Mutating a minibinder against a ribosomal protein acetyltransferase

The starting design is a helical minibinder of 91 residues that finds no well-defined resting place on its target, the [ribosomal protein bS18]-alanine N-acetyltransferase from Ruthenibacterium. Every structure and binding outcome here comes from computation, with nothing measured.

Target sequence: MQTQEKKNGRHVRRMTEHDIARVAAIESRVQDGWSAAGIESAFHAPCACCFVLCEGESVIGFAAFTAVADEANLDALSIDEAARRTGGASALLRDAFAELSQKGCKRVTLEVRVSNFPARGLYEMLGFTLLGIRKNFYSAPPENAFMMELLL

Starting binder: SEEIKELRKRLIFALRALVRPSFRKNADPSIENDRKEVAELIKKLRERENLEGSEEIYEEAEEKAEEVIKNPKDPEAIEELIKAVEKLLKL

Each variant is built on the running best, initially the starting design, and compared with it. Mutations always refer to the binder.

Relative to the start, p.Lys9Asp with p.Arg20Glu is predicted to bind about the same. These reverse positive charges in helix 1 and the loop after it. Neither design docks convincingly, so the tie says little about either position, and the start stays.

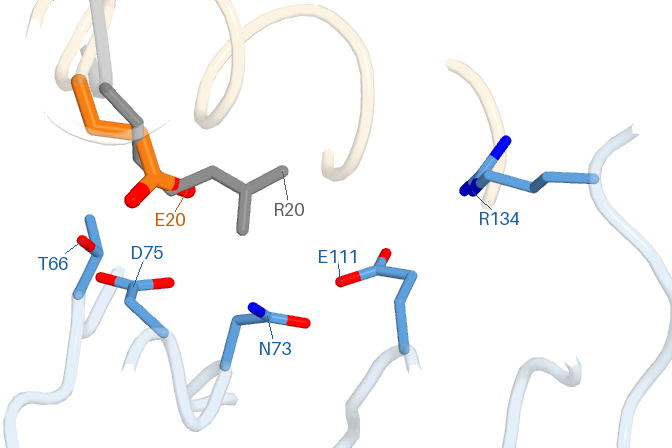
Mutation p.Arg20Glu near target Asp75, Glu111 and Arg134, with the old side chain gray, the new one orange and target residues blue. Only one of the repeated predictions is pictured each time, with dashes for its possible hydrogen bonds; a bond that most other predictions lack is treated as absent in the text.

For p.Phe13Leu in helix 1 and p.Glu79Asp in helix 4, the model expects binding to fall. Both side chains shrink, but there are no reliable contacts to explain the decline. Neither is kept.

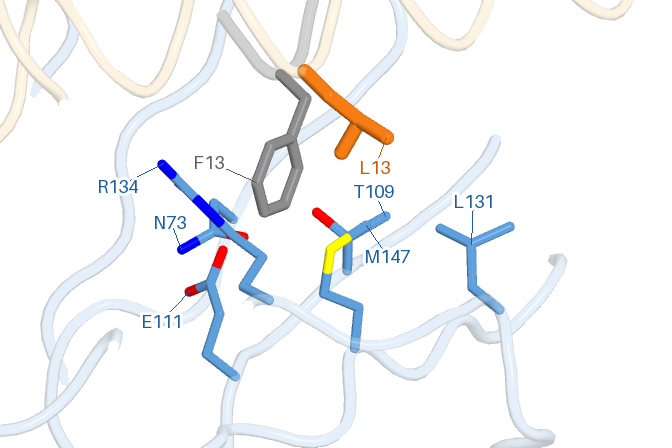
Mutation p.Phe13Leu with target Glu111, Arg134 and Met147.

Following p.Phe13Tyr and p.Arg16Met, both in helix 1, the binder is predicted to bind far more tightly. A defined interface appears. Tyr13 hydrogen-bonds to target Glu111 and Arg134, using a hydroxyl that phenylalanine lacks, and rests against Met147. Met16 replaces a charge with a flexible, greasy chain lying across target Thr66, Val68, Glu71 and Ala72. Both look well suited, and the pair shares the credit. This becomes the running best.

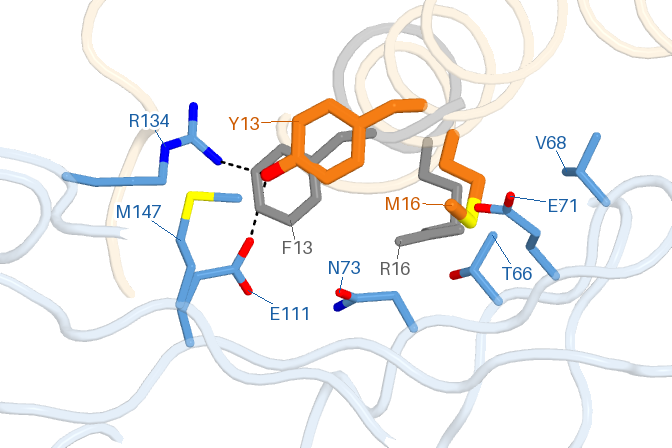
Mutations p.Phe13Tyr and p.Arg16Met with target Thr66, Val68, Glu71, Glu111, Arg134 and Met147.

Per the model, p.Phe23Arg with p.Lys43Glu probably leaves recognition of the target intact. Loop residue 23 trades contact with target Ser41 for hydrogen bonds to the backbone of Asp32 and Asp75, while residue 43, in helix 2, stays out of the interface. Binder Arg20 swaps its salt bridge to target Asp75 for a hydrogen bond to Asn73. Gains and losses may cancel, and the running best stands.

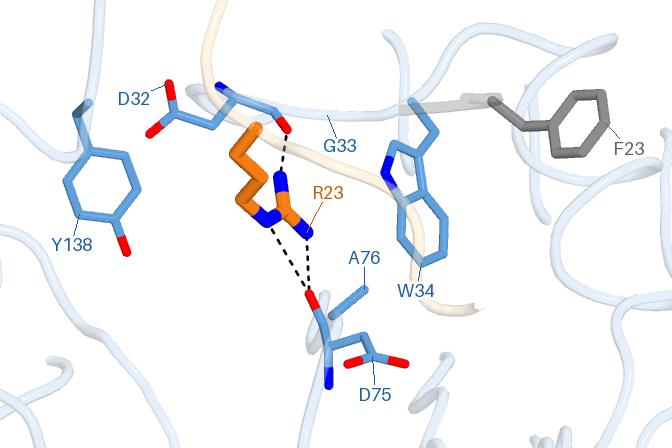
Mutation p.Phe23Arg near target Asp32, Asp75 and Tyr138, with the old binder laid onto the new pose.

With the loop mutations p.Phe23Ser and p.Lys25Phe applied, predicted binding is maintained. Ser23 gives up the contact with target Ser41, and residue 25 moves from target Asp32 to Phe137, ring against ring. Binder Arg20 makes the same swap as before. The loop seems to accept several arrangements, and this one is not adopted.

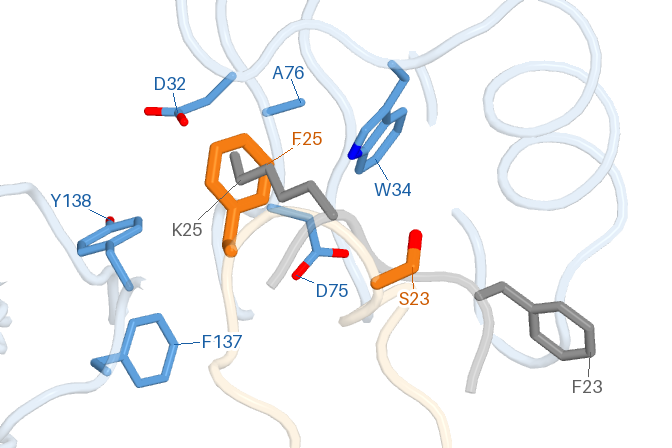
Mutations p.Phe23Ser and p.Lys25Phe near target Asp32, Trp34 and Phe137, with the old binder laid onto the new pose.

Relative to the running best, p.Arg20Tyr with p.Lys25Asn is expected to bind far worse. The modelled complex loses its definition. Binder Arg20 had formed salt bridges with target Asp75 and Glu111, which neutral tyrosine cannot replace. Since Lys25 has already given up its contact with target Asp32 without net harm, the arginine is the likelier loss. Both are discarded.

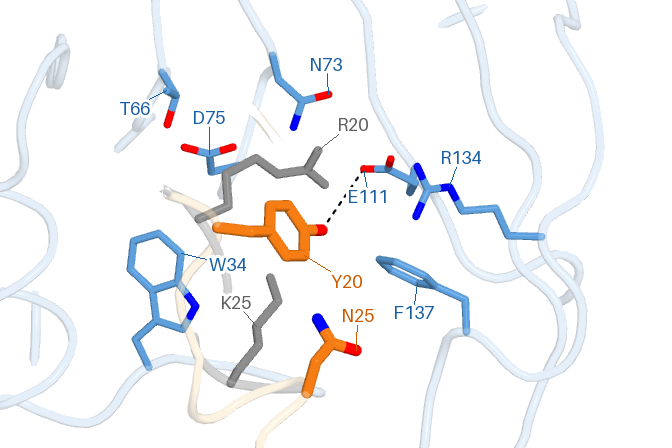
Mutations p.Arg20Tyr and p.Lys25Asn with target Asp75, Glu111 and Phe137.

For p.Leu15Asp with p.Arg24Asn, the model expects binding to fall sharply. No dependable placement survives. Leu15, in helix 1, had leaned on target Val68, a nonpolar partner that suits a carboxylate poorly. Arg24, in the loop, had lain against target Trp34 and hydrogen-bonded to the Asp75 backbone. Either change could be responsible, and neither is kept.

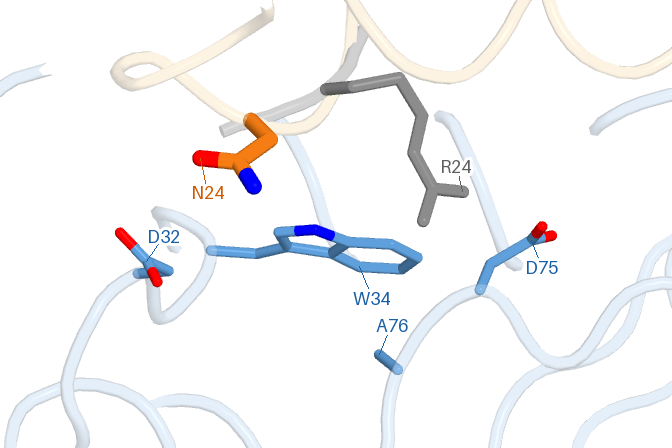
Mutation p.Arg24Asn with target Asp32, Trp34 and Asp75.

Following p.Glu86Met and p.Leu89Ala in helix 4, the binder is expected to bind less tightly. Met86 touches target Val68 and Ala69 but gives up glutamate's hydrogen bond to the Ala69 backbone. Residue 89 only grazes that alanine in either form. The lost bond may matter more than the added nonpolar contact, and the pair is dropped.

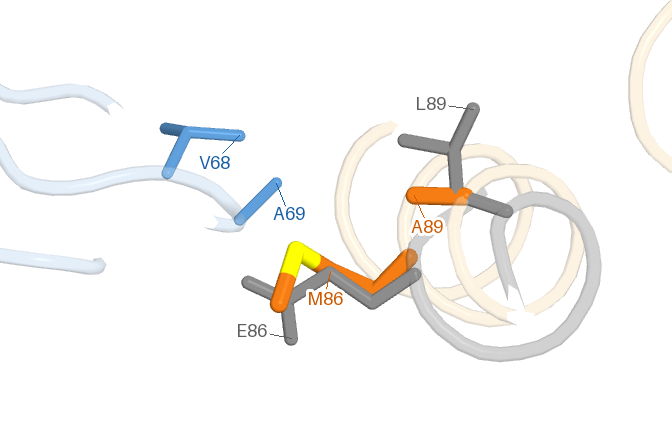
Mutations p.Glu86Met and p.Leu89Ala with target Val68 and Ala69.

Per the model, p.Ile12Tyr with p.Arg24Trp probably impairs recognition severely. The binder no longer settles in a clear position. Ile12, in helix 1, had fitted against target Val68, Ala69 and Glu71, where a large ring may not find room. The loop gains bulk too, which leaves the cause open. The running best stands.

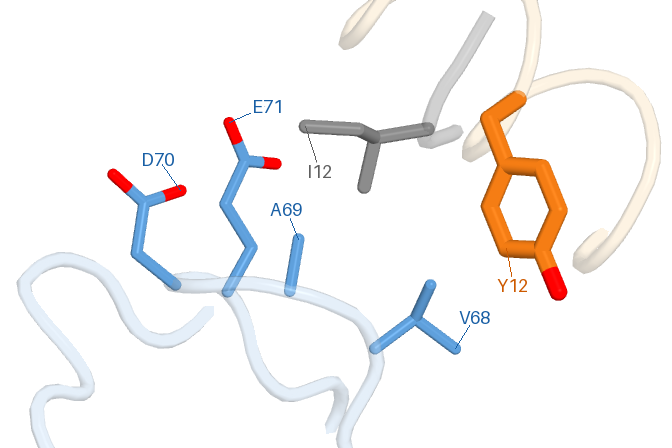
Mutation p.Ile12Tyr with target Val68, Ala69 and Glu71.

With p.Arg24Trp and p.Lys25Tyr applied, computed binding is maintained. Trp24 keeps arginine's contacts with target Trp34 and Asp75, minus the backbone hydrogen bond, and Tyr25 leaves target Asp32 for Arg134 and Phe137. The pair is not adopted, but tryptophan's fit here casts suspicion on Tyr12 in the previous variant.

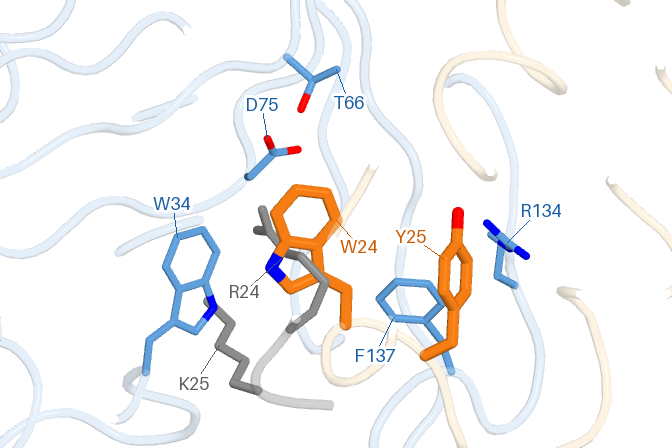
Mutations p.Arg24Trp and p.Lys25Tyr near target Trp34, Asp75, Arg134 and Phe137, with the old binder laid onto the new pose.

Relative to the running best, p.Tyr13Ile with p.Ile82Leu is predicted to bind worse. Ile13 merely brushes target Arg107, losing tyrosine's hydrogen bonds and its contact with Met147. Leu82, in helix 4, still touches target Cys47 and adds Val68, but binder Ile12 leaves that valine and Glu86 loses its bond to target Ala69. The missing tyrosine is a plausible cause, and neither mutation stays.

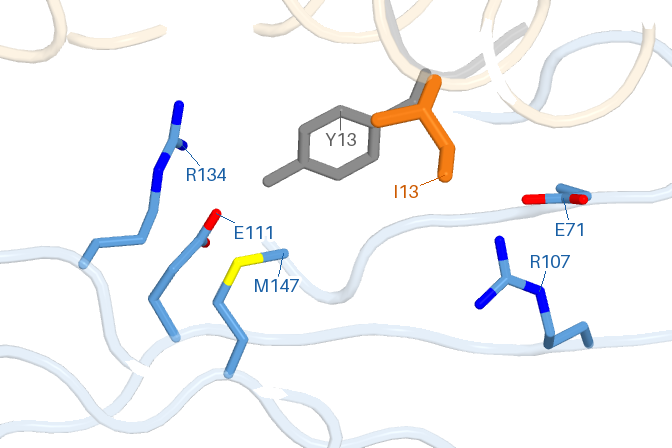
Mutation p.Tyr13Ile with target Arg107, Glu111, Arg134 and Met147.

For p.Asn26Asp and p.Pro29Asp in the loop, the model expects binding to hold. Asp26 loses asparagine's hydrogen bond to target Asp32, as might be expected between like charges, and residue 29 has no lasting partner either way. Binder Ile82 picks up target Pro46. The lost bond seems dispensable here, and the running best is unchanged.

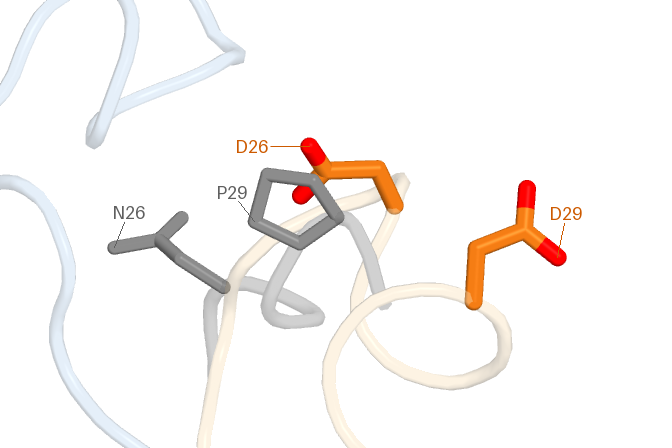
Mutations p.Asn26Asp and p.Pro29Asp, with the old binder laid onto the new pose and no target residue close enough to draw.

Following p.Arg24Ser and p.Ile78Lys, the binder is predicted to bind more tightly. Ser24 leaves target Trp34 and Asp75 and hydrogen-bonds to the Asp32 backbone. Binder Val19, Arg20 and Pro21 gain contacts with target Cys47, Asp75 and Ser41, respectively, though Ile12 slips off Val68. A small side chain may let the loop settle better, but an indirect effect of Lys78, away from the target in helix 4, remains possible. Both enter the running best.

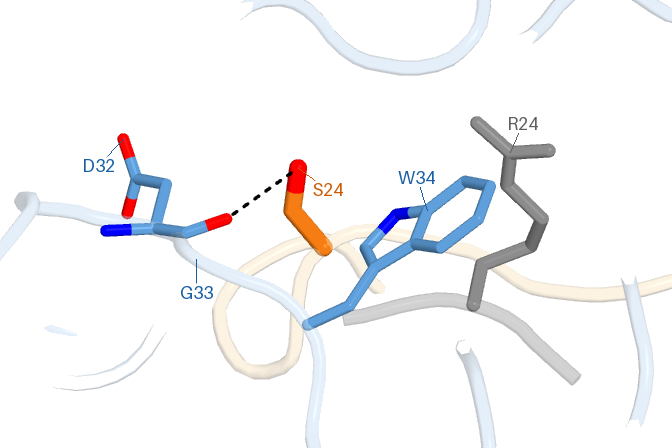
Mutation p.Arg24Ser near target Asp32, Gly33 and Trp34, with the old binder laid onto the new pose.

Per the model, p.Arg20Asn with p.Ser24Thr probably impairs recognition greatly. The docking becomes uncertain again. Short, neutral Asn20 cannot reproduce the salt bridges to target Asp75 and Glu111. Thr24 retains a hydroxyl, though its extra methyl could disturb the fit at target Asp32. Losing arginine seems the larger change, and both are rejected.

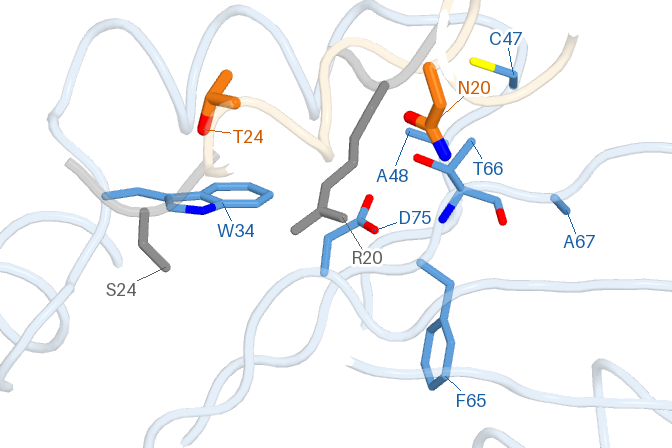
Mutations p.Arg20Asn and p.Ser24Thr near target Trp34, Thr66 and Asp75, with the variant laid onto the earlier design's pose.

With p.Tyr13Trp and p.Arg20Lys applied, predicted binding is much reduced. Trp13 touches target Leu131 and abandons Glu111, Arg134 and Met147. Lys20 keeps the salt bridge to target Glu111 but not Asp75, and binder Met16, Val19 and Pro21 lose contacts too. Preserving aromaticity and charge is apparently not enough, so Tyr13 and Arg20 stay.

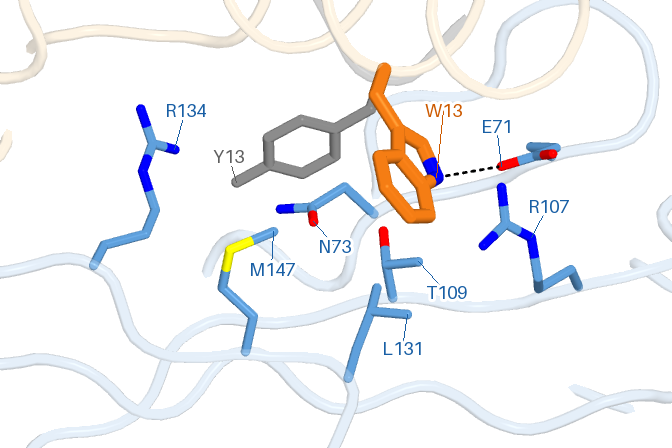
Mutation p.Tyr13Trp with target Leu131, Arg134 and Met147.

Relative to the running best, p.Leu15Val with p.Ser30Asn is expected to bind better. Val15 keeps the nonpolar contact with target Val68, and loop residue 30, previously unpartnered, just reaches target Arg134. Binder Ile12 regains Val68, Pro21 nestles against Ser41 and Phe23 meets Phe137, while Val19 leaves Cys47. The benefit may lie in this resettling. Both mutations join the running best.

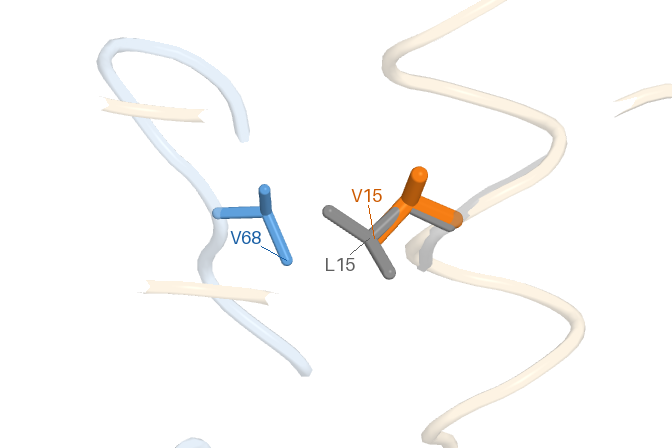
Mutation p.Leu15Val with target Val68.

For p.Phe23His with p.Asp34Tyr, the model expects binding to fall steeply. His23 leaves target Phe137 to hydrogen-bond with Trp34 and the Asp32 backbone. In binder helix 2, Tyr34 replaces a salt bridge to target Arg134 with a hydrogen bond. Binder Lys9 also loses its salt bridge to target Glu149, and Pro21 its bond to Ser41. Earlier tolerance at position 23 points toward the loss of Asp34, though the loop has since changed. Neither is kept.

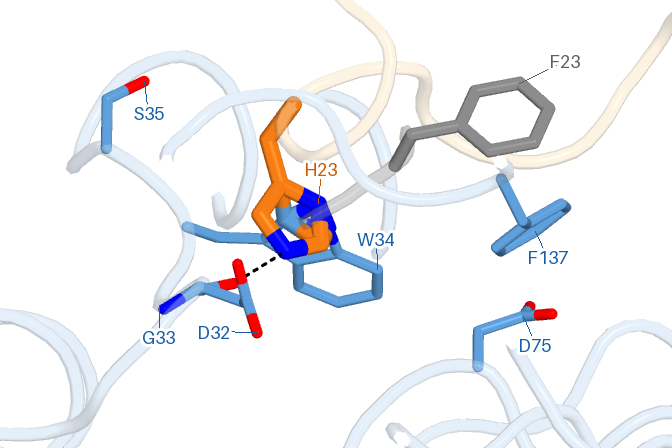
Mutation p.Phe23His with target Asp32, Trp34 and Phe137.

The best design overall carries p.Phe13Tyr, p.Leu15Val, p.Arg16Met, p.Arg24Ser, p.Ser30Asn and p.Ile78Lys. It has a confidently modelled interface and is predicted to bind far better than the start.

Final binder: SEEIKELRKRLIYAVMALVRPSFSKNADPNIENDRKEVAELIKKLRERENLEGSEEIYEEAEEKAEEVIKNPKDPEAKEELIKAVEKLLKL

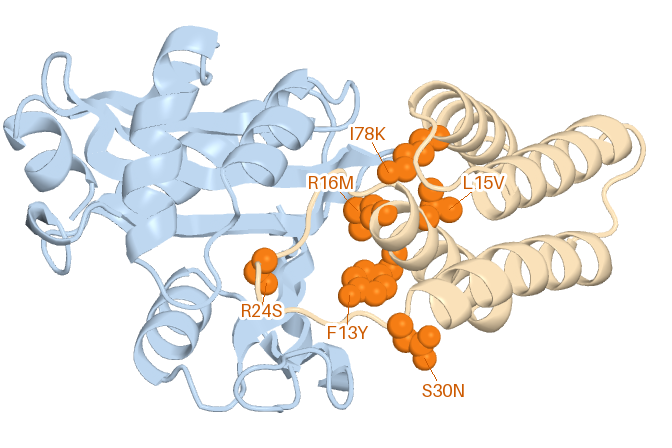
The whole final complex, with the target pale blue, the binder pale orange and side chains that differ from the start as orange spheres.

Since the mutations came in pairs, preferences at single positions are inferences. The predictions favor modest nonpolar side chains on helix 1, with Ile12, Val15 and Met16 gathered around target Val68 and joined by Ile82 from helix 4. Beside them, they favor precise polar partners: binder Tyr13 for target Glu111 and Arg134, and binder Arg20 for target Asp75 and Glu111. Further support comes from binder Lys9, Asp34 and Glu86, which meet target Glu149, Arg134 and the Ala69 backbone, respectively.

The loop from binder Phe23 to Pro29 appears more forgiving. In the best design it has a small serine at 24, lies against target Phe137 and forms backbone hydrogen bonds with target Gly33, Phe137 and Ser139. The predictions argue against a bulky ring at binder position 12, a negative charge at 15, removing the carboxylates at 34 and 86, and replacing Tyr13 or Arg20, even with close chemical relatives.